# Nanobody mutations against a bacterial MIP18 family-like domain

The site on this bacterial MIP18 family-like domain-containing protein posed a mixed chemical problem. A helix presented nonpolar side chains among acidic and basic ones, next to a glutamate-rich strand with an exposed backbone edge. A binder had to cover the greasy parts while accommodating the polar groups around them.

Target sequence: MTREEVYQAIEKVEHPEIAATLVELGMILDISVQGQTATVAMALPTLGIPEMVQVALSDSLRQPIENLGLKMEVEFFEMTDQAKNNFFQMAQARWKGSI

Starting nanobody (VHH) sequence: QVQLVESGGGSVQAGGSLRLSCVASGDISNIDWMGWFRQAPGKEREGVAALNTRSGSTYYADSVKGRFTVSLDNAKNTVYLQMNSLKPEDTALYYCAARVPLSSTPKRIRVRVYWGQGTQVTVSA

Here is the predicted structure of the unmutated complex.
Amino acid sequence: MTREEVYQAIEKVEHPEIAATLVELGMILDISVQGQTATVAMALPTLGIPEMVQVALSDSLRQPIENLGLKMEVEFFEMTDQAKNNFFQMAQARWKGSI
Amino acid sequence: QVQLVESGGGSVQAGGSLRLSCVASGDISNIDWMGWFRQAPGKEREGVAALNTRSGSTYYADSVKGRFTVSLDNAKNTVYLQMNSLKPEDTALYYCAARVPLSSTPKRIRVRVYWGQGTQVTVSA
Repeated sequence: MTREEVYQAIEKVEHPEIAATLVELGMILDISVQGQTATVAMALPTLGIPEMVQVALSDSLRQPIENLGLKMEVEFFEMTDQAKNNFFQMAQARWKGSI
Repeated sequence: QVQLVESGGGSVQAGGSLRLSCVASGDISNIDWMGWFRQAPGKEREGVAALNTRSGSTYYADSVKGRFTVSLDNAKNTVYLQMNSLKPEDTALYYCAARVPLSSTPKRIRVRVYWGQGTQVTVSA
């Protein structure tokens, strides 16, 4: 499996709480494939998120990556200020959870 | 190298109860979070209930608050989901997850998450 094949498998995955893809939100920084493991580097507006949110984000990627026969790891990084601003604007406009 | 095995699913009438179990085995000493997700056919996956295994802090989805209880038996490395007052809307594949932190710095968090295969819960009207 190549980096591009993994990207194509996950590029349409939506955020669990926002009606936008993780790519649209600027949350996918990089993908690497080593042996049987894909590592997805994700950007978040803050690294102080609850464990439940970290696991939920990982779960949203699980099925497409496992369907390729790969195990998954996730790294989380903090967004730049510009990326945070874009993320929050989109999140506010497209929030799925509370109406 | 963590394996998660769920059990306790089945069919039940609305208003009934079920208790799900998730047994963790393997390299389990570094697990710091366990929780339950569910997915109904044609629906998005949702987090249901979880706990931090070190602090005991819990999470519940709004749709299950007051009806479901998550608990941990450390001696058995088992997390439970007690499901009371079940509704047809609770019908789903229920699966557990366990979080293992790999590293954490102010700038980077690395985690590995393990998932079970799931156990079916079907609630009849």

All structures and binding outcomes here were predicted by computation, with no affinity measurements behind them. Numbering is sequential along each chain and follows no antibody scheme.

In the starting model, the nanobody's Trp33, Phe37 and Trp115 lay against the target helix, while its CDR3 loop paired with the strand. Each mutant was built from, and compared with, the best design so far, called the reference. Mutations always refer to the binder.

## 1. Tyr59Arg + Arg108Tyr

The binder with Tyr59Arg + Arg108Tyr was predicted to underperform the reference by a wide margin. Tyr59 in CDR2 had rested on target Met52, and Arg108 in CDR3 on target Phe77. The mutant could not be placed reliably on the target, leaving its contacts unknown. A charge beside the methionine may have been unfavorable, but either mutation could have been responsible.

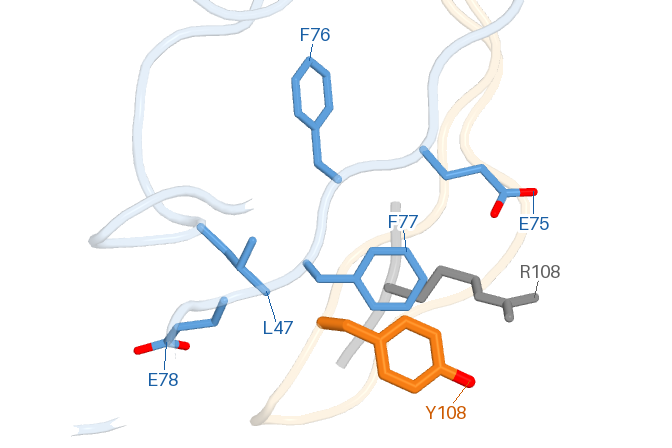
Arg108Tyr near target Glu75, Phe76 and Phe77, with the old side chain gray, the new one orange and target residues blue. The close-ups each come from a single predicted structure, whose polar contacts are dashed; a bond that most other predictions lack is treated as absent in the text.

## 2. Ile109Leu

Compared with the reference, the binder carrying Ile109Leu showed essentially no change in predicted affinity. Ile109 in CDR3 had touched target Leu47 and Phe76 and made a backbone hydrogen bond to the latter. Leucine gave up Leu47 but kept both interactions with Phe76, which probably sufficed despite some reshuffling of framework contacts. The starting design remained the reference.

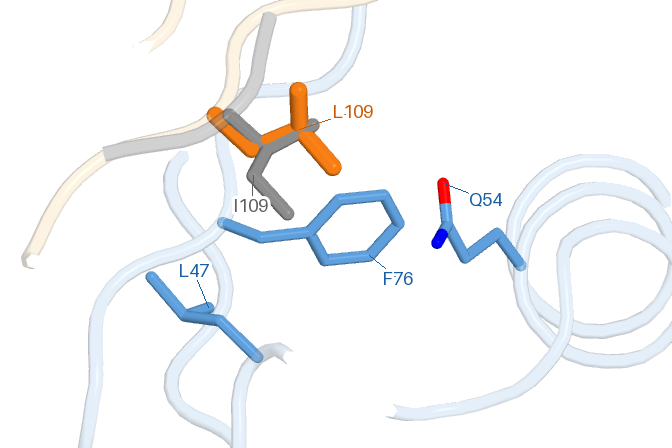
Ile109Leu beside target Leu47, Gln54 and Phe76.

## 3. Arg99Met + Pro101Leu

With Arg99Met + Pro101Leu, the binder likely ranked far below the reference. Arg99 in CDR3 had lain against target Glu51 and Val55 and hydrogen-bonded to target Gln54, whereas Pro101 had no consistent contact. No dependable complex emerged. Methionine lacks arginine's hydrogen-bonding tip, though removing the proline could also have loosened the loop.

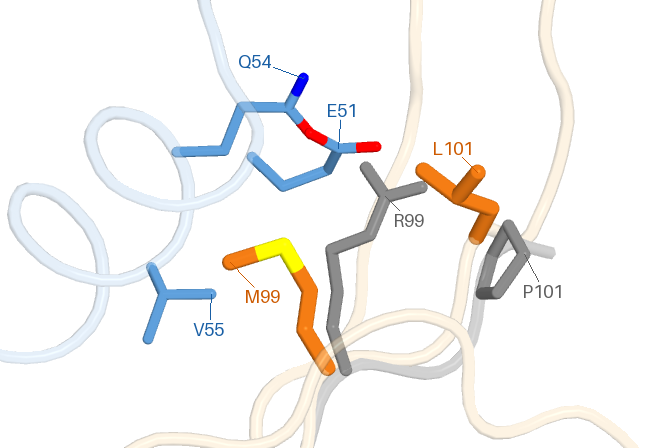
Arg99Met + Pro101Leu laid onto the earlier design's pose, with target Glu51, Gln54 and Val55.

## 4. Arg99Asn + Ile109Val

Once Arg99Asn + Ile109Val was introduced, the predicted interaction weakened sharply, and the binding mode became uncertain. Asparagine is polar but may have been too short to reach target Gln54 as arginine had. Valine also offered less bulk than isoleucine toward target Leu47 and Phe76. The two effects could not be separated.

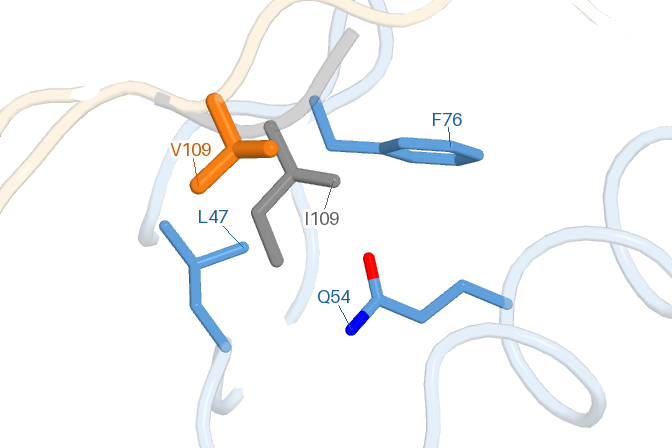
Ile109Val beside target Leu47, Gln54 and Phe76.

## 5. Val113Glu

With Val113Glu, the binder was expected to bind the target better. Val113 in CDR3 had only touched target Val55. Glutamate kept that contact, hydrogen-bonded to target Ser58 and formed a salt bridge with target Arg62. Pairing with these polar helix residues apparently outweighed a few losses elsewhere, including the hydrogen bond from binder Tyr95 to target Asp59. This mutant became the reference.

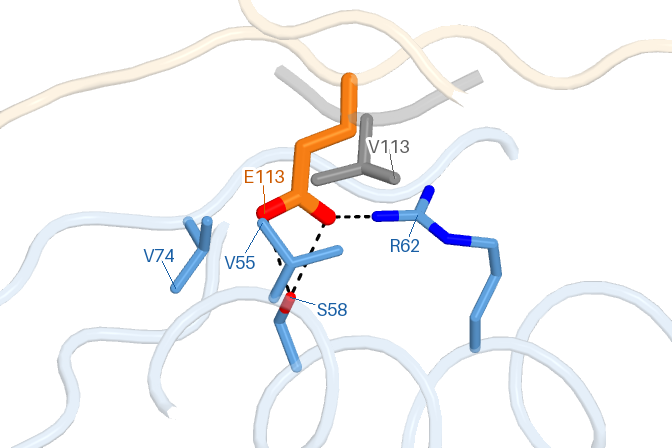
Val113Glu with target Val55, Ser58 and Arg62.

## 6. Tyr59His + Arg110Val

Predicted affinity improved with Tyr59His + Arg110Val. In the reference, Tyr59 had touched target Pro50 and Met52. Histidine kept both contacts, also reached target Ile99, and hydrogen-bonded to its backbone. In CDR3, Val110 still lay against target Glu75 but lost arginine's salt bridge to target Glu73. The backbone hydrogen bond from binder Val111 to target Val74 also disappeared.

Histidine's new bond may have helped, as may valine's preference for strand conformations, but neither mutation was tested alone. Both were carried forward with Glu113 as the new reference.

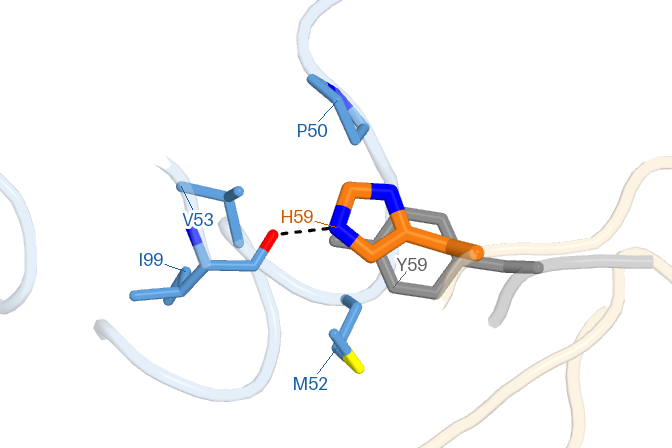
Tyr59His with target Pro50, Met52 and Ile99.

## 7. Ile28Thr + Glu113Ile

The binder with Ile28Thr + Glu113Ile fell far short of the reference in predicted binding. Position 28 in CDR1 made no lasting contact with either side chain. Ile113 touched target Val55 but could not replace glutamate's bonds to target Ser58 and Arg62, and binder His59 lost most of its contacts. Position 113 was the likelier cause, although an indirect effect of Thr28 remained possible.

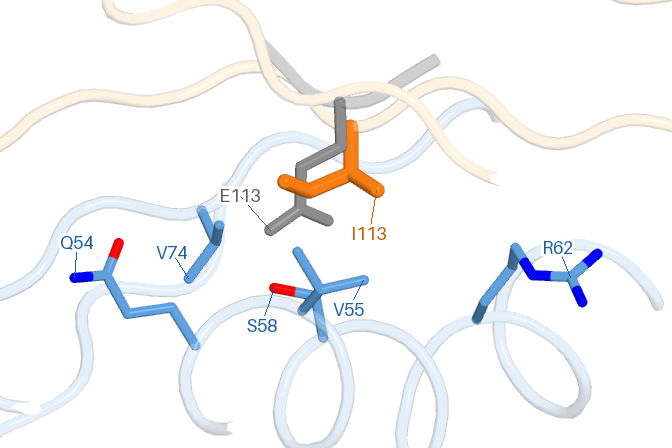
Glu113Ile with target Val55, Ser58 and Arg62.

## 8. Arg99Leu + Arg108Tyr

Relative to the reference, the binder carrying Arg99Leu + Arg108Tyr showed a large loss of predicted affinity. Arg99 had engaged target Glu51 and Gln54, while Arg108 had touched target Phe77 and formed a salt bridge with target Glu75.

The nanobody now adopted a different pose. Leu99 met target Pro50 and Met52, and Tyr108 hydrogen-bonded to target His15 amid target Glu17, Val53, Phe87 and Trp95. Removing two positive charges from an acidic surface may have undermined the original arrangement, and the new contacts evidently did not compensate.

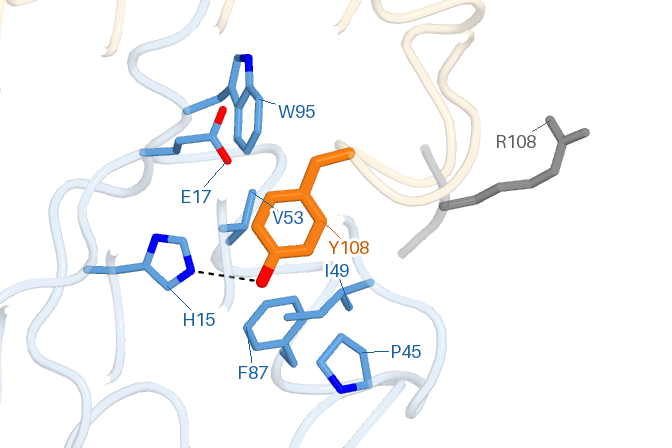
Arg108Tyr with the old binder laid onto the new pose, near target His15, Glu17, Phe87 and Trp95.

## 9. Ala50Pro + Ile109Leu

With Ala50Pro + Ile109Leu, the binder likely ranked alongside the reference. Proline at binder position 50 in CDR2 touched target Met52, as alanine had. Leu109 again traded target Leu47 for side-chain contact with target Phe76 only, keeping the backbone bond. Binder His59 lost its hydrogen bond and two contacts without apparent cost, suggesting that these were not essential. Neither mutation was kept.

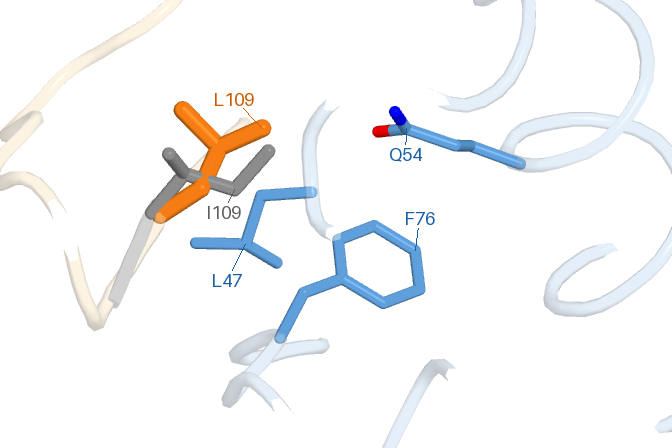
Ile109Leu beside target Leu47, Gln54 and Phe76.

## 10. Trp33Phe + Glu113Ile

Introducing Trp33Phe + Glu113Ile greatly weakened the modelled interaction. Phe33 in CDR1 reached the same target residues as tryptophan, Glu51, Met52 and Val55, though with a smaller ring. Ile113 again touched target Val55 in place of bonding to target Ser58 and Arg62. Binder Arg45 also came close to target Arg62, so repulsion may have compounded the loss of the salt bridge. The phenylalanine's own effect was unresolved.

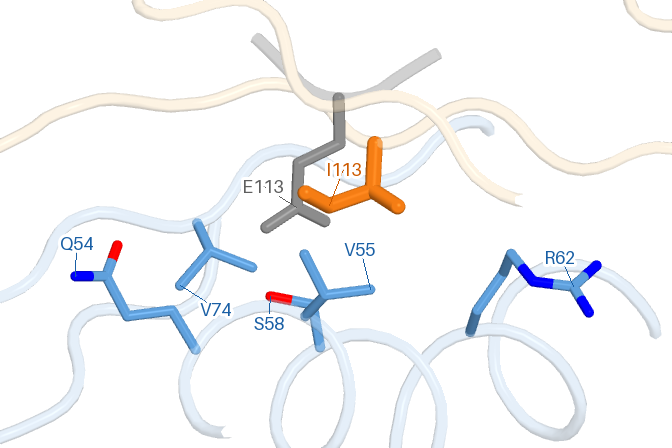
Glu113Ile with target Val55, Ser58 and Arg62.

## 11. Ala50Asn + Glu113Thr

With Ala50Asn + Glu113Thr, the binder was expected to bind much worse. Asn50 kept alanine's contact with target Met52, but put a polar amide against a nonpolar side chain. Thr113 merely grazed target Val55 and Ser58, and binder His59 lost most of its contacts. Threonine, short and uncharged, was probably a poor substitute for glutamate opposite target Arg62, though both mutations may have contributed.

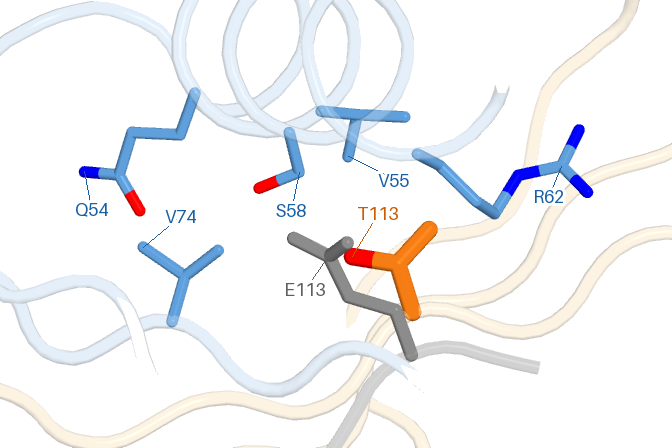
Glu113Thr with target Val55, Ser58 and Arg62.

## 12. Ile109Pro

Predicted affinity was severely compromised by Ile109Pro. Isoleucine had touched target Leu47 and paired with the backbone of target Phe76, whereas the mutant found no convincing placement. Proline has no backbone NH to donate and restricts the chain's geometry, so it probably broke the strand pairing that leucine had preserved.

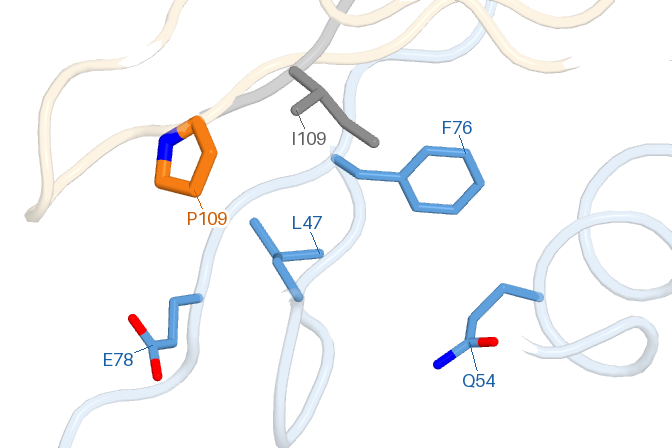
Ile109Pro beside target Leu47, Phe76 and Glu78.

## 13. Arg99Thr + Pro106Leu

The binder with Arg99Thr + Pro106Leu was predicted to trail the reference badly. Arg99 had engaged target Glu51 and Gln54, while Pro106 in CDR3 had only brushed target Leu47 and Glu78. The model could not settle on a complex. Threonine lacks arginine's reach and charge, a plausible cause given the other replacements at 99, but losing the proline may also have reshaped the loop.

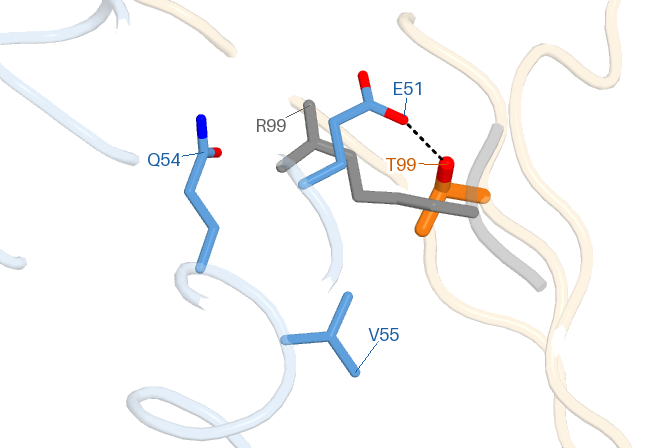
Arg99Thr with target Glu51, Gln54 and Val55.

## 14. Val110Pro

Compared with the reference, the binder carrying Val110Pro showed a steep drop in computed affinity. Proline touched target Glu75 as valine had, and only the hydrogen bond from binder His59 to target Ile99 vanished. That hardly explained the drop, since mutant 9 had lost the same bond harmlessly. Proline may instead have strained this strand-like stretch of CDR3.

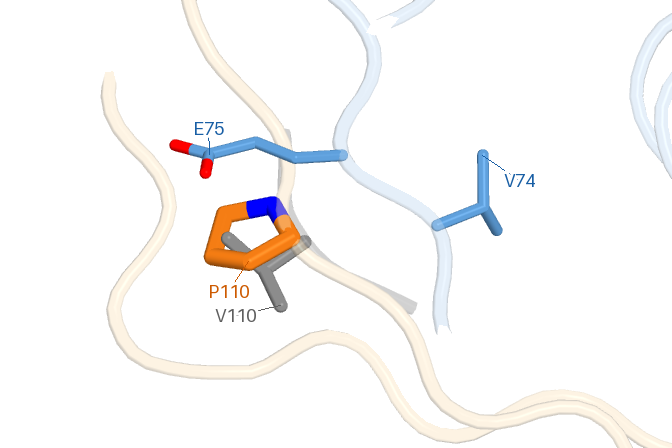
Val110Pro beside target Val74 and Glu75.

## 15. Thr105Leu + Glu113Thr

With Thr105Leu + Glu113Thr, the binder likely ranked far beneath the reference. Position 105 in CDR3 only skimmed target Leu47 with either side chain, so the added bulk found no real purchase. Thr113 made faint contact with target Val55, Ser58 and Arg62, without glutamate's hydrogen bond or salt bridge. Those missing bonds were the more plausible explanation.

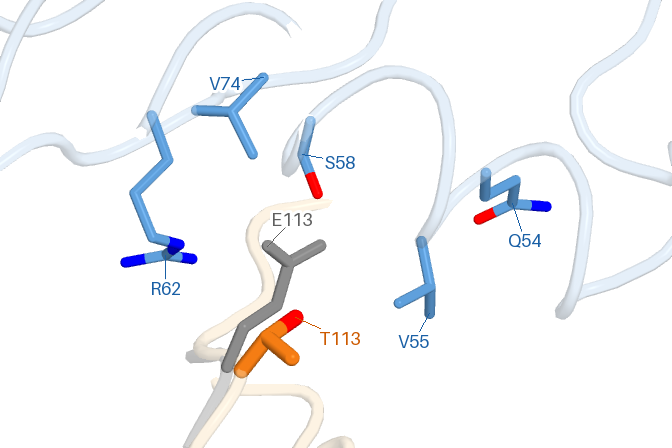
Glu113Thr with target Val55, Ser58 and Arg62.

## 16. His59Asn + Glu113Gln

Once His59Asn + Glu113Gln was introduced, the predicted interaction became much weaker. Asn59 scarcely reached target Met52 and lost histidine's contacts with target Pro50 and Ile99. Gln113 touched target Val55 and kept the hydrogen bond to target Ser58, but formed no salt bridge, and binder Arg45 again approached target Arg62. This suggested that glutamate's charge mattered beyond its shape, although the simultaneous change at 59 prevented a clean test.

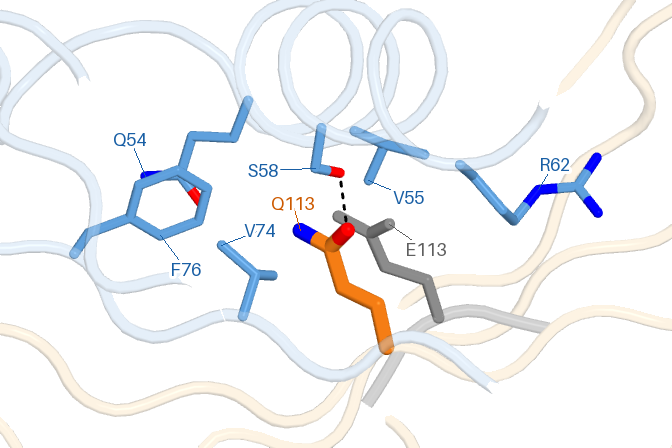
Glu113Gln with target Val55, Ser58 and Arg62.

## The resulting design

The best design was mutant 6, which carried Tyr59His + Arg110Val + Val113Glu. It was predicted to bind far better than the starting nanobody, and its interface was modelled with confidence.

Final sequence: QVQLVESGGGSVQAGGSLRLSCVASGDISNIDWMGWFRQAPGKEREGVAALNTRSGSTHYADSVKGRFTVSLDNAKNTVYLQMNSLKPEDTALYYCAARVPLSSTPKRIVVREYWGQGTQVTVSA

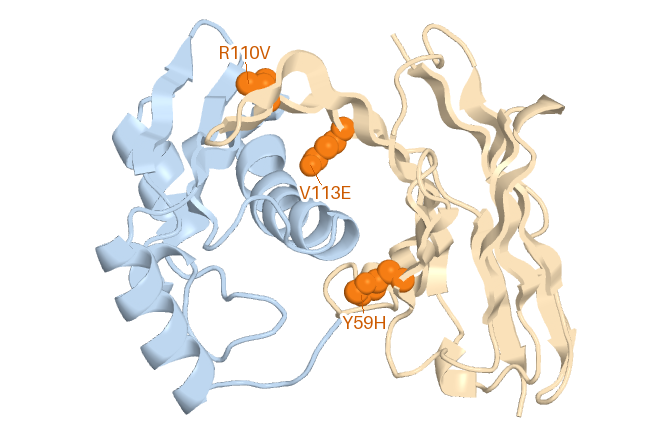
The whole final complex, with the target pale blue, the binder pale orange and side chains that differ from the start as orange spheres.

## What the predictions favored

Along the target helix, the predictions favored nonpolar cover flanked by matched charges. Binder Trp33, Phe37, Ala50 and Trp115 covered the patch around target Met52 and Val55, and binder Arg45 paired with target Asp59. The clearest preference was for glutamate at binder 113, facing target Ser58 and Arg62. It was the only mutation to improve predicted binding alone, and every mutant that replaced it with a neutral residue fared far worse. A long, positive arginine also appeared important at binder 99, beside target Glu51 and Gln54, although it was never changed alone. Histidine suited binder 59, but its individual contribution remained uncertain.

Along the target strand, the predictions favored an extended CDR3, with binder Lys107 and Ile109 making backbone bonds to target Glu78 and Phe76. Binder Lys107 and Arg108 supplied positive partners for target Glu78 and Glu75. Position 109 accepted isoleucine or leucine, and valine served at 110. The changes to avoid were proline at 109 or 110, loss of the acid at 113 and, less certainly, removal of the arginines at 99 and 108.